# Side-chain replacements in an antibody Fv against a WYL domain-containing protein

The starting design is an antibody Fv that sits on a WYL domain-containing protein from *Phenylobacterium*, mainly through its heavy-chain loops. All structures and binding changes here are computational predictions, not measurements.

Target: MDIERLSPLSRDLLRQALPDGRLVNVLYRGGSRVETGFERERRCFALGERGWLSFAGWEGAPADGEECLSKWELTRAAQVLLAEGLAQA

Starting design: VH: QVQLVQSGAEVKKPGASVKVSCKASGYIIDHSFLHWVRQAPGQGLEWMGTILFHVGKTNYAQKFQGRVSMTRDTSTSTVYMELSSLRYEDTAVYYCARLPITLPESEEPPSYNPEDYWGQGTLVTVSS VL: QSVLTQPASVSGSPGQSITISCTGTSSDVDDEYYLSWYQQHPGKAPKLMIYEDDFRASGVSSRFSGSKSGNTASLTISGLQAEDEADYYCFSERPNNESVFGGGTKLTVL

Predicted structure:
Amino acid sequence: MDIERLSPLSRDLLRQALPDGRLVNVLYRGGSRVETGFERERRCFALGERGWLSFAGWEGAPADGEECLSKWELTRAAQVLLAEGLAQA
Amino acid sequence: QVQLVQSGAEVKKPGASVKVSCKASGYIIDHSFLHWVRQAPGQGLEWMGTILFHVGKTNYAQKFQGRVSMTRDTSTSTVYMELSSLRYEDTAVYYCARLPITLPESEEPPSYNPEDYWGQGTLVTVSS
Amino acid sequence: QSVLTQPASVSGSPGQSITISCTGTSSDVDDEYYLSWYQQHPGKAPKLMIYEDDFRASGVSSRFSGSKSGNTASLTISGLQAEDEADYYCFSERPNNESVFGGGTKLTVL
């Protein structure tokens, strides 16, 4: 795992998790609500495949019109590498 | 063992609709992007769309907007693809697939070699 | 609407190396995309060979390698064998999550 090989968007997403090691994506199904979490969800999945994040479950009911949250956690390796990167910056 | 098992072959008339099912077993599908890909006889692969299983969020190829509907049933770990207003050129084998996630920008490679999973394919024949 | 252009066919003799190209030809295909390569034998589902330009999928022979330069990706098969005779497709996604396959290349081993 090498933080220097991550894209700026992926690094920024991981940094948003740093305070408690967690990310939450709000996912909605249609309606007037802004559905902003889908692109972030795809990126979280990709970062999970790369060992930076692990999926921590769903919150809410996966039904039409209901709020659904996906939860992600930094891996221990990711926490160490991000803490080292911040200390050097 | 991971498997995607699709419903059987179908014969339809022009103007009808078809609904193909794809049932996952051997892994937890809840957080998965599932793709639908078709292949007409003697032709190449054509991507139709993607569904995020847990919430049912879809993304369709522009060519199929208005004619395709992808849905899922969380209780049976099954996804569905329905194609309406069928034409002769819709005759094809329809595949469901779980493919590795790619990003549009340069990125660190996955920590393991990914695997793709494909259903066996469903032949849909449109004839009068 | 995305377009990935591949040659319709390529051929080679056993033991030779061959290269299959995949070129983006419009603003609908960003050359910043990673490409995957799929192999398909007649009557079978496709199988992932190369992902993210140059990484081999699980169980794929080291005879298969991928590369990308500009908006052209390449699949190279060294030490060509009869079982390599198949159709080959490149595959990419765009920033709006629309995916596209190339037109496909038929590889014949003579």
């Amino acid at each position: 795992m090498d933080i220097e090989r991550l894209s700026p968007l992926s690094r920024d997403l991981l940094r948003q998790a740093l305070p408690d090691g967690r990310l939450v994506n709000v996912l909605y199904r249609g309606g007037s609500r802004v559905e902003t979490g889908f692109e972030r969800e795809r990126r979280c999945f990709a970062l999970g495949e790369r060992g930076w994040l692990s999926f921590a479950g769903w919150e809410g009911a996966p039904a039409d019109g209901e709020e659904c949250l996906s939860k992600w956690e930094l891996t221990r390796a990711a926490q160490v590498l991000l803490a080292e990167g911040l200390a050097q910056a | 063992q991971v498997q995607l098992v699709q419903s059987g072959a179908e014969v339809k008339k022009p103007g009808a609709s078809v609904k193909v099912s794809c049932k996952a077993s051997g892994y937890i599908i809840d957080h998965s992007f599932l793709h639908w890909v078709r292949q007409a006889p003697g032709q190449g692969l054509e991507w139709m769309g993607t569904i995020l299983f847990h919430v049912g969020k879809t993304n369709y190829a522009q060519k199929f907007q208005g004619r395709v509907s992808m849905t899922r049933d969380t209780s049976t770990s099954t996804v569905y693809m329905e194609l309406s207003s069928l034409r002769y050129e819709d005759t094809a084998v329809y595949y469901c697939a779980r493919l590795p996630i790619t990003l549009p920008e340069s990125e660190e490679p996955p920590s393991y070699n990914p695997e793709d999973y494909w259903g066996q394919g469903t032949l849909v024949t449109v004839s009068s | 609407q995305s377009v990935l252009t591949q040659p319709a066919s390529v051929s080679g003799s056993p033991g030779q190396s061959i290269t299959i190209s995949c070129t983006g030809t419009s603003s609908d295909v960003d050359d910043e995309y990673y490409l995957s390569w799929y192999q398909q034998h007649p009557g079978k589902a496709p199988k992932l060979m190369i992902y993210e330009d140059d990484f081999r999928a699980s169980g794929v022979s080291s005879r298969f390698s991928g590369s990308k330069s500009g908006n052209t990706a390449s699949l190279t098969i060294s030490g060509l064998q009869a079982e390599d005779e198949a159709d080959y497709y490149c595959f990419s996604e765009r920033p709006n999550n629309e995916s596209v396959f190339g037109g496909g290349t038929k590889l014949t081993v003579l």

Numbering is sequential along each chain. Binder residues are labelled heavy or light, and all others belong to the target.

Heavy Phe33, Leu52, Ile101 and Leu103 cover a target helix bearing Phe38, Arg42, Arg43, Phe45 and Ala46. Salt bridges join heavy Glu105 to Arg43, light Glu93 to Arg42 and light Glu52 to Arg50.

## Heavy Leu103Phe + Glu105Lys

With these replacements, the complex is predicted to be less stable. In the current lead, heavy Leu103 rests on Arg43 and Ala46, while heavy Glu105 pairs with Arg43. The candidate has no reliable pose, so repulsion between lysine and arginine is only a plausible cause.

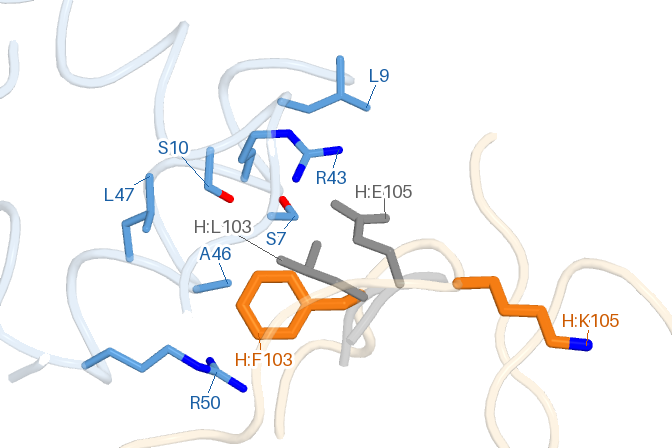
Heavy Leu103Phe + Glu105Lys near Ser7, Arg43 and Ala46, with old side chains gray, new ones orange and target residues blue. The close-ups each come from a single predicted structure, whose polar contacts are dashed; the description keeps to bonds found in a majority of the models.

## Heavy Gly56Val + Pro100Leu

This sequence binds about as tightly as the current lead in the model. Heavy Val56 only grazes Arg33, and heavy position 100 remains marginal to Glu49, so the added bulk appears to find little to cover.

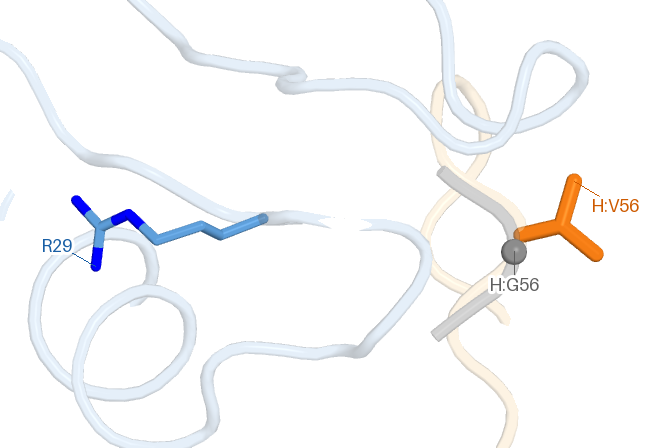
Heavy Gly56Val beside target Arg29.

## Heavy Phe33Tyr + Ile101Glu + Leu103Ser

If these replacements are introduced, binding is expected to suffer. The original side chains together cover Arg42, Arg43, Phe45 and Ala46. Making all three more polar probably spoils that packing, although the candidate cannot be placed with confidence.

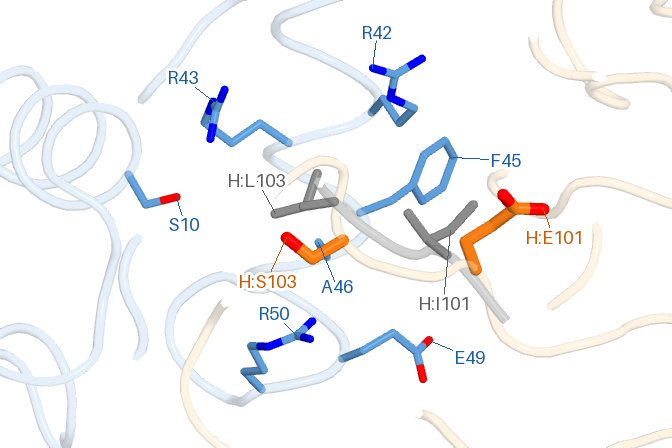
Heavy Ile101Glu + Leu103Ser with target Arg42, Arg43, Phe45 and Ala46.

## Heavy Phe33Leu + Leu52Ser

This pair compromises predicted affinity. Heavy Phe33 normally meets Phe45, and heavy Leu52 meets Phe38. Smaller side chains may leave both target rings poorly covered, but the new pose is too uncertain to tell.

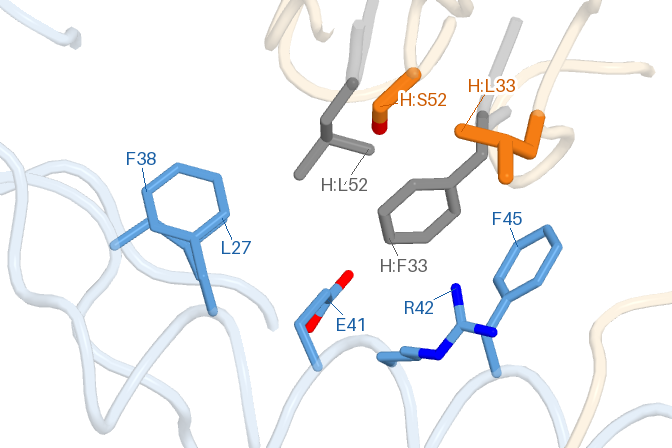
Heavy Phe33Leu + Leu52Ser with target Phe38 and Phe45.

## Heavy Leu103Ser + light Glu93Gln

Assuming the binder acquires both, the modelled complex is less stable. Serine removes the hydrocarbon lying against Arg43 and Ala46, and glutamine removes the charge paired with Arg42. Either loss could matter, and no dependable pose emerges.

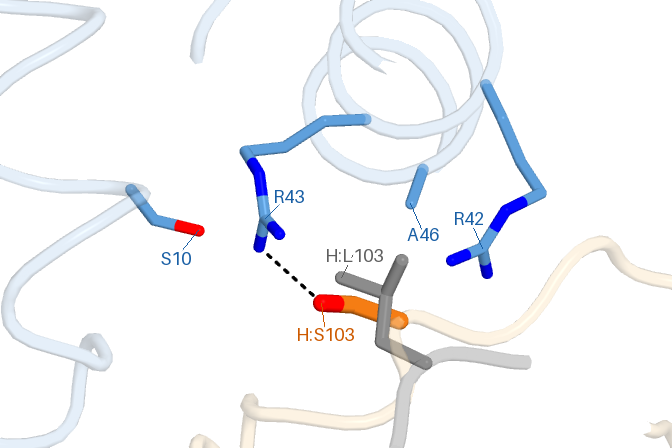
Heavy Leu103Ser near target Arg43 and Ala46.

## Heavy Lys57Asp + heavy Pro110Leu + light Ser99Asp

This candidate is predicted to bind more tightly and becomes the current lead. Heavy position 57 exchanges a salt bridge to Glu35 for one to Arg33, adds a hydrogen bond to Tyr28 and stays against Phe38. Where proline leaned on Arg50, heavy Leu110 reaches a largely nonpolar patch of Met1, Gly51, Trp52, Ala77 and Ala78, while its backbone bonds to that of Arg50. Light Asp99 makes no lasting contact. The heavy replacements look the likelier contributors, though neither is tested alone.

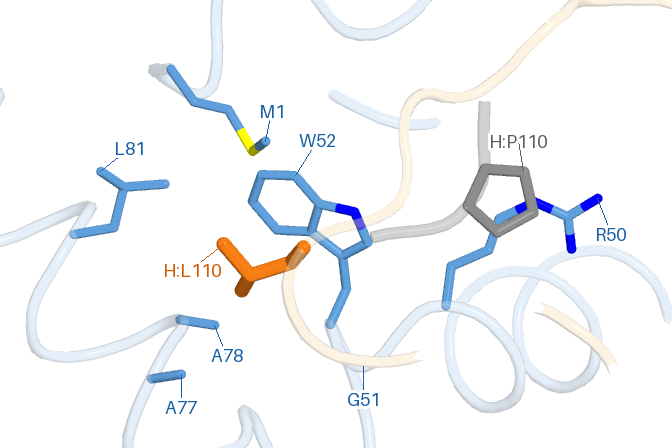
Heavy Pro110Leu near target Arg50, Trp52 and Ala78, with the old binder superimposed on the new pose.

## Heavy Glu105Asp + Pro114Leu

Introducing these leaves computed binding about the same. Heavy Asp105 keeps the Arg43 salt bridge and adds a hydrogen bond to Ser7, while heavy Leu114 touches Glu49 and Arg50 as proline did. Loss of the bond between heavy Asp57 and Tyr28 may offset any gain.

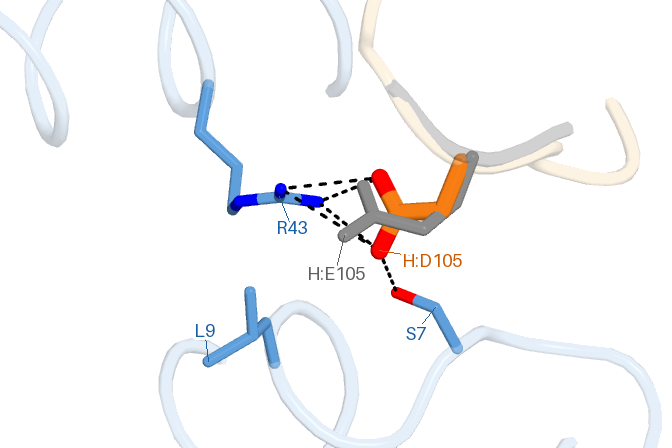
Heavy Glu105Asp with target Ser7, Leu9 and Arg43.

## Heavy Leu99Ile + Pro100Phe

These replacements lower predicted affinity. Heavy Phe100 lies against Glu49 and Arg50, whereas heavy Ile99 loses leucine's faint contacts. Heavy Arg98 leaves Phe45, and heavy Ser111 loses its backbone bond to Arg50, suggesting that the ring is accommodated at the expense of the surrounding CDR-H3 loop.

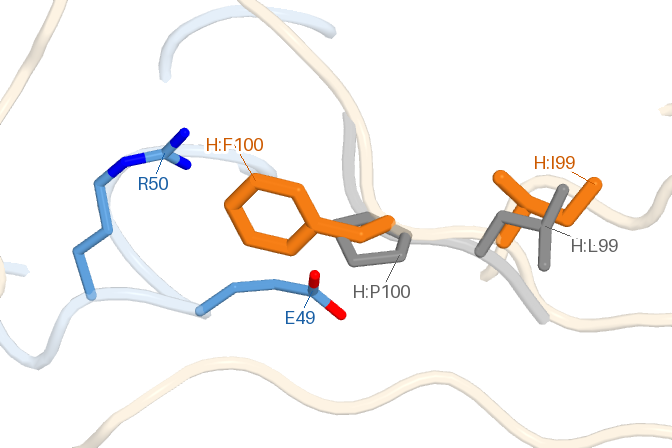
Heavy Leu99Ile + Pro100Phe beside target Glu49 and Arg50.

## Heavy Leu52Ile + Asp57Glu + Arg98Tyr

With all three, the complex is expected to be less stable. Local contacts do not explain this: each position keeps its partners, and heavy Tyr98 adds a hydrogen bond to Glu49. The cost may lie elsewhere, as heavy Glu107 and Ser111 lose backbone bonds to Arg50.

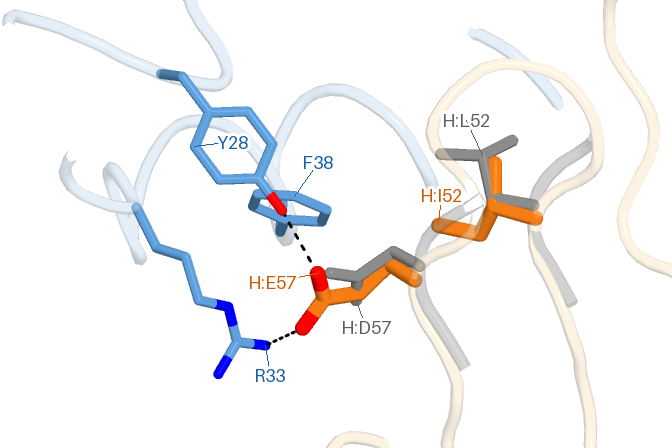
Heavy Leu52Ile + Asp57Glu with target Tyr28, Arg33 and Phe38.

## Heavy His54Asp + Ile101Pro

The sequence containing both binds more tightly in the model and becomes the current lead. Heavy Asp54 stays against Trp58 and gains a hydrogen bond, as suits a carboxylate beside an indole NH. Heavy Pro101 gives up contact with Arg42 and a backbone bond to Glu49, settling against Phe45, Ala46 and Glu49. The pose shifts, bringing heavy Phe33 onto Phe38 and Glu41 as heavy Leu52 leaves Phe38. The gain may reflect this reseating as much as either side chain.

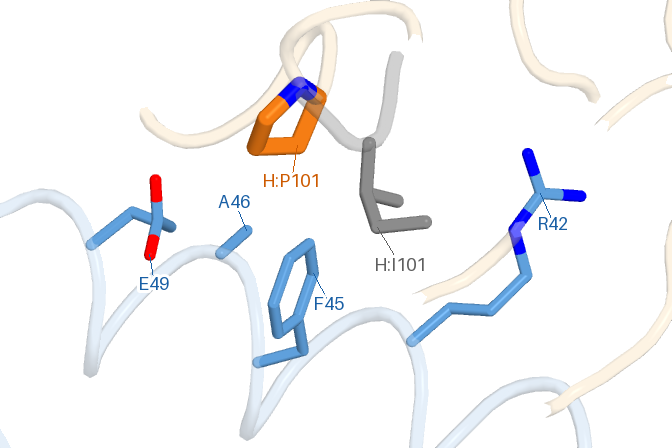
Heavy Ile101Pro with target Arg42, Phe45, Ala46 and Glu49.

## Heavy Ser32Val + heavy Phe33Ile + light Asp99Pro

If these are introduced, predicted binding is impaired. Heavy Phe33 spans Phe38, Glu41, Arg42 and Phe45, but isoleucine, in a shifted pose, retains only Phe45. Light Asp99 by now forms a salt bridge with Arg42, which proline cannot supply. Both losses are plausible causes, while heavy position 32 stays peripheral.

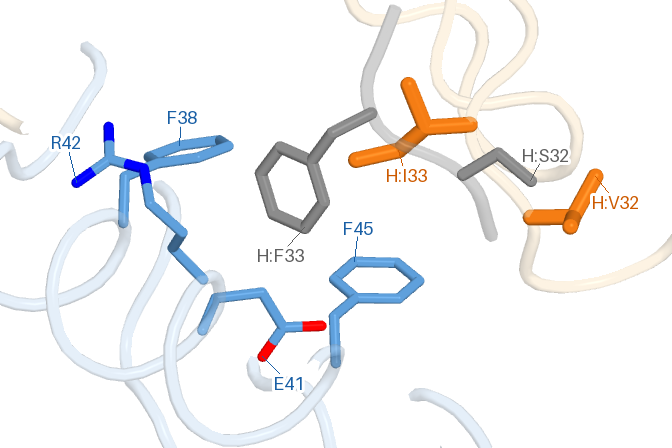
Heavy Ser32Val + Phe33Ile with target Phe38, Glu41, Arg42 and Phe45.

## Heavy Asn59Pro + light Glu32Asn

This pair severely compromises predicted affinity. Heavy Pro59 still touches Phe38, but Arg33 loses its hydrogen bonds to this position and to the backbone of heavy Thr58. Light Asn32 stays against Leu9 yet lacks glutamate's salt bridge to Arg43 and its bonds to Ser7 and the Leu9 backbone. Disrupting two polar networks together may explain the large drop.

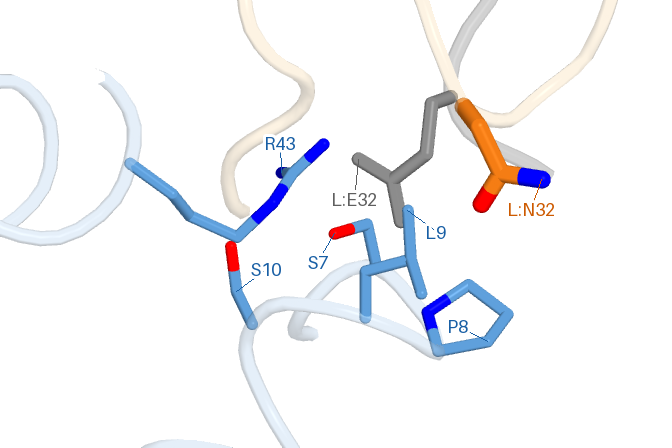
Light Glu32Asn near target Ser7, Leu9 and Arg43.

## Heavy Leu103Phe + Pro104Thr

With these replacements, the modelled complex is about as stable as before. Heavy Phe103 extends from Arg43 to Arg42 and Ala46, and heavy Thr104 meets Arg50, without evident benefit. This tolerance hints that heavy Glu105Lys was the liability in the earlier pairing, although the background differs.

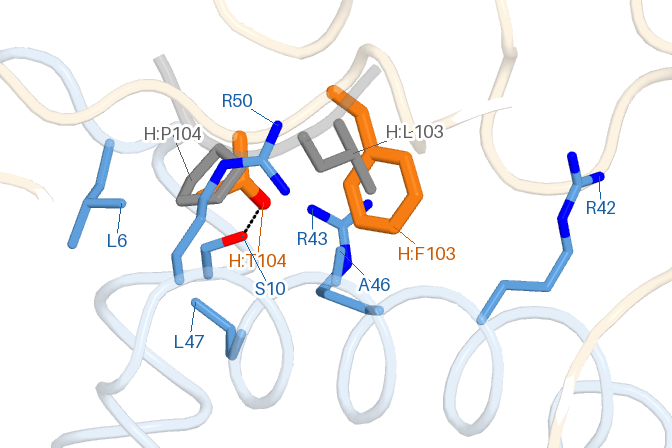
Heavy Leu103Phe + Pro104Thr with target Arg42, Arg43, Ala46 and Arg50.

## Heavy Leu99Ile + Glu108Ser

This candidate is computed to bind more tightly and becomes the current lead. Heavy Glu108 only brushed Met1, whereas serine tucks against Arg50. Neighbouring heavy Pro109 moves from Arg50 onto Trp52 and Ala77, and heavy Glu105 gains contact with Leu6. The smaller residue may let the loop settle onto the nonpolar patch. Heavy position 99 has no stable contact before or after, though an indirect contribution remains possible.

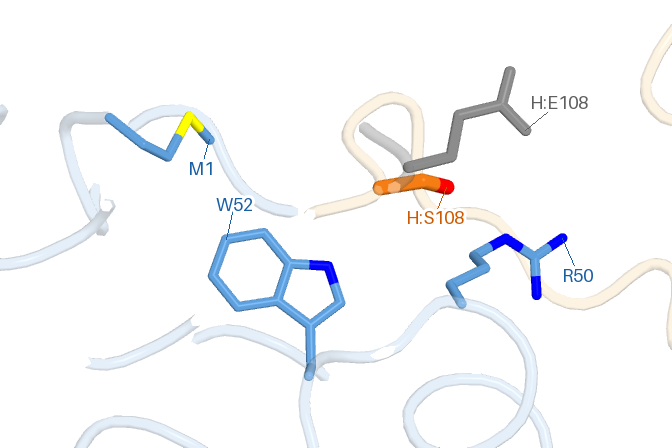
Heavy Glu108Ser with target Met1, Arg50 and Trp52.

## Heavy Pro109Leu + Leu110Arg

Introducing both is expected to leave binding essentially unchanged. Heavy Leu109 covers the same patch as proline, adding Met1 and a backbone bond to Arg50. Heavy position 110 loses its own such bond, and the arginine bonds to the backbones of Gly48 and Glu49. The interactions appear largely redistributed.

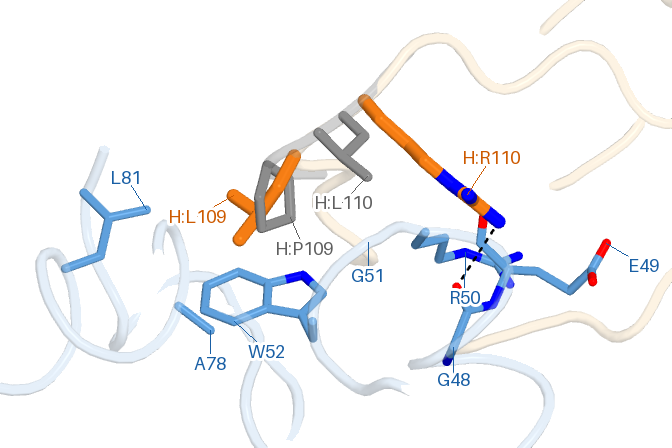
Heavy Pro109Leu + Leu110Arg with target Gly48, Glu49, Arg50 and Trp52.

## Heavy Leu103Ile + Pro104Val

These replacements spare predicted affinity, and the current lead stays. Heavy Ile103 keeps Arg43 and adds Ala46, while heavy Val104 trades contact with Arg43 for a backbone bond to Ser7. Heavy Asn59 loses a bond to Glu39, so gains and losses may cancel.

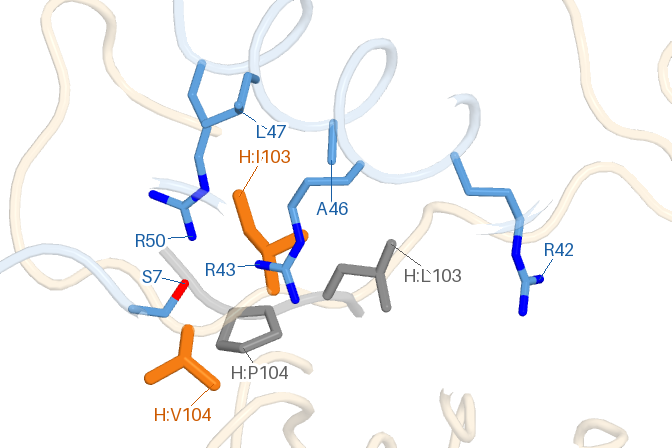
Heavy Leu103Ile + Pro104Val near target Ser7, Arg43 and Ala46.

## Heavy Thr50Leu + Tyr112Pro

Assuming the binder acquires these, the predicted complex is less stable. Heavy Leu50 reaches Arg42 as well as Phe38, but heavy Pro112 scarcely meets Arg50, where tyrosine covered both it and Glu49. Hydrogen bonds from heavy Asn59 to Glu39 and heavy Glu105 to Ser10 also disappear. These losses probably outweigh the added packing.

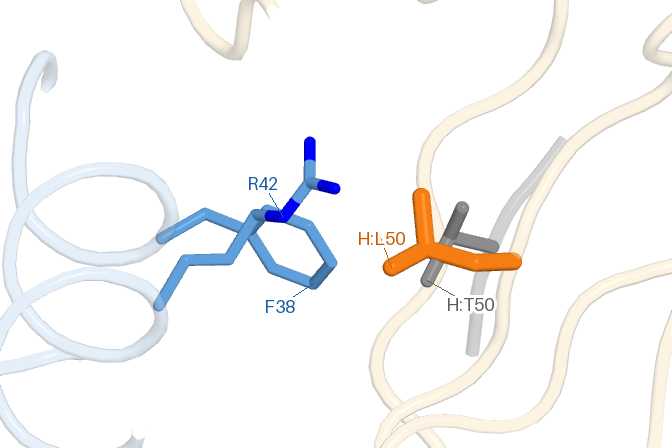
Heavy Thr50Leu with target Phe38 and Arg42.

## The final design and the target's preferences

The best design carries heavy His54Asp + Lys57Asp + Leu99Ile + Ile101Pro + Glu108Ser + Pro110Leu, together with light Ser99Asp. Its interface is confidently modelled, and its predicted binding is far better than the starting design's.

Final design: VH: QVQLVQSGAEVKKPGASVKVSCKASGYIIDHSFLHWVRQAPGQGLEWMGTILFDVGDTNYAQKFQGRVSMTRDTSTSTVYMELSSLRYEDTAVYYCARIPPTLPESESPLSYNPEDYWGQGTLVTVSS VL: QSVLTQPASVSGSPGQSITISCTGTSSDVDDEYYLSWYQQHPGKAPKLMIYEDDFRASGVSSRFSGSKSGNTASLTISGLQAEDEADYYCFSERPNNEDVFGGGTKLTVL

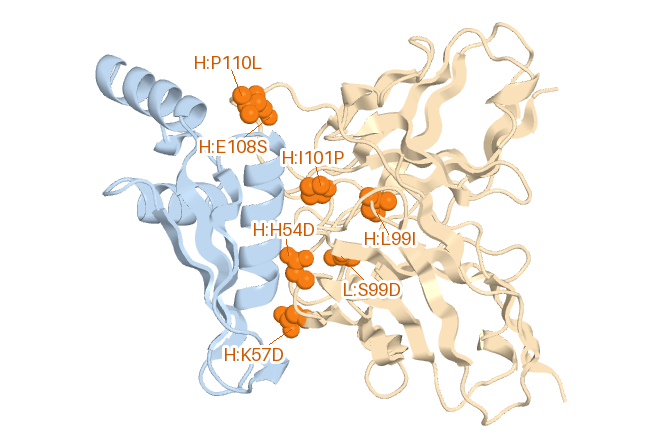
The final complex, with the target pale blue, the binder pale orange and side chains that differ from the start as orange spheres.

The predictions favor nonpolar cover for the target helix around Phe38 and Phe45: phenylalanine at heavy 33, proline at heavy 101, and leucine, isoleucine or phenylalanine at heavy 103. The Trp52 patch accepts proline or leucine at heavy 109, with a small residue at heavy 108 and tyrosine at heavy 112 against nearby Arg50.

Around this core, they favor acids facing the target's arginines: heavy Asp57 at Arg33, light Glu93 and Asp99 at Arg42, and light Glu52 at Arg50. Heavy Asp54, Asn59 and Glu105 supply hydrogen bonds to Trp58, Arg33 and Ser7, respectively.

They disfavor candidates that make the core polar, remove acids near arginines, crowd heavy 100 with a ring, or put proline at heavy 59 or 112. Because every replacement is tested alongside others, these preferences for single positions remain inferences.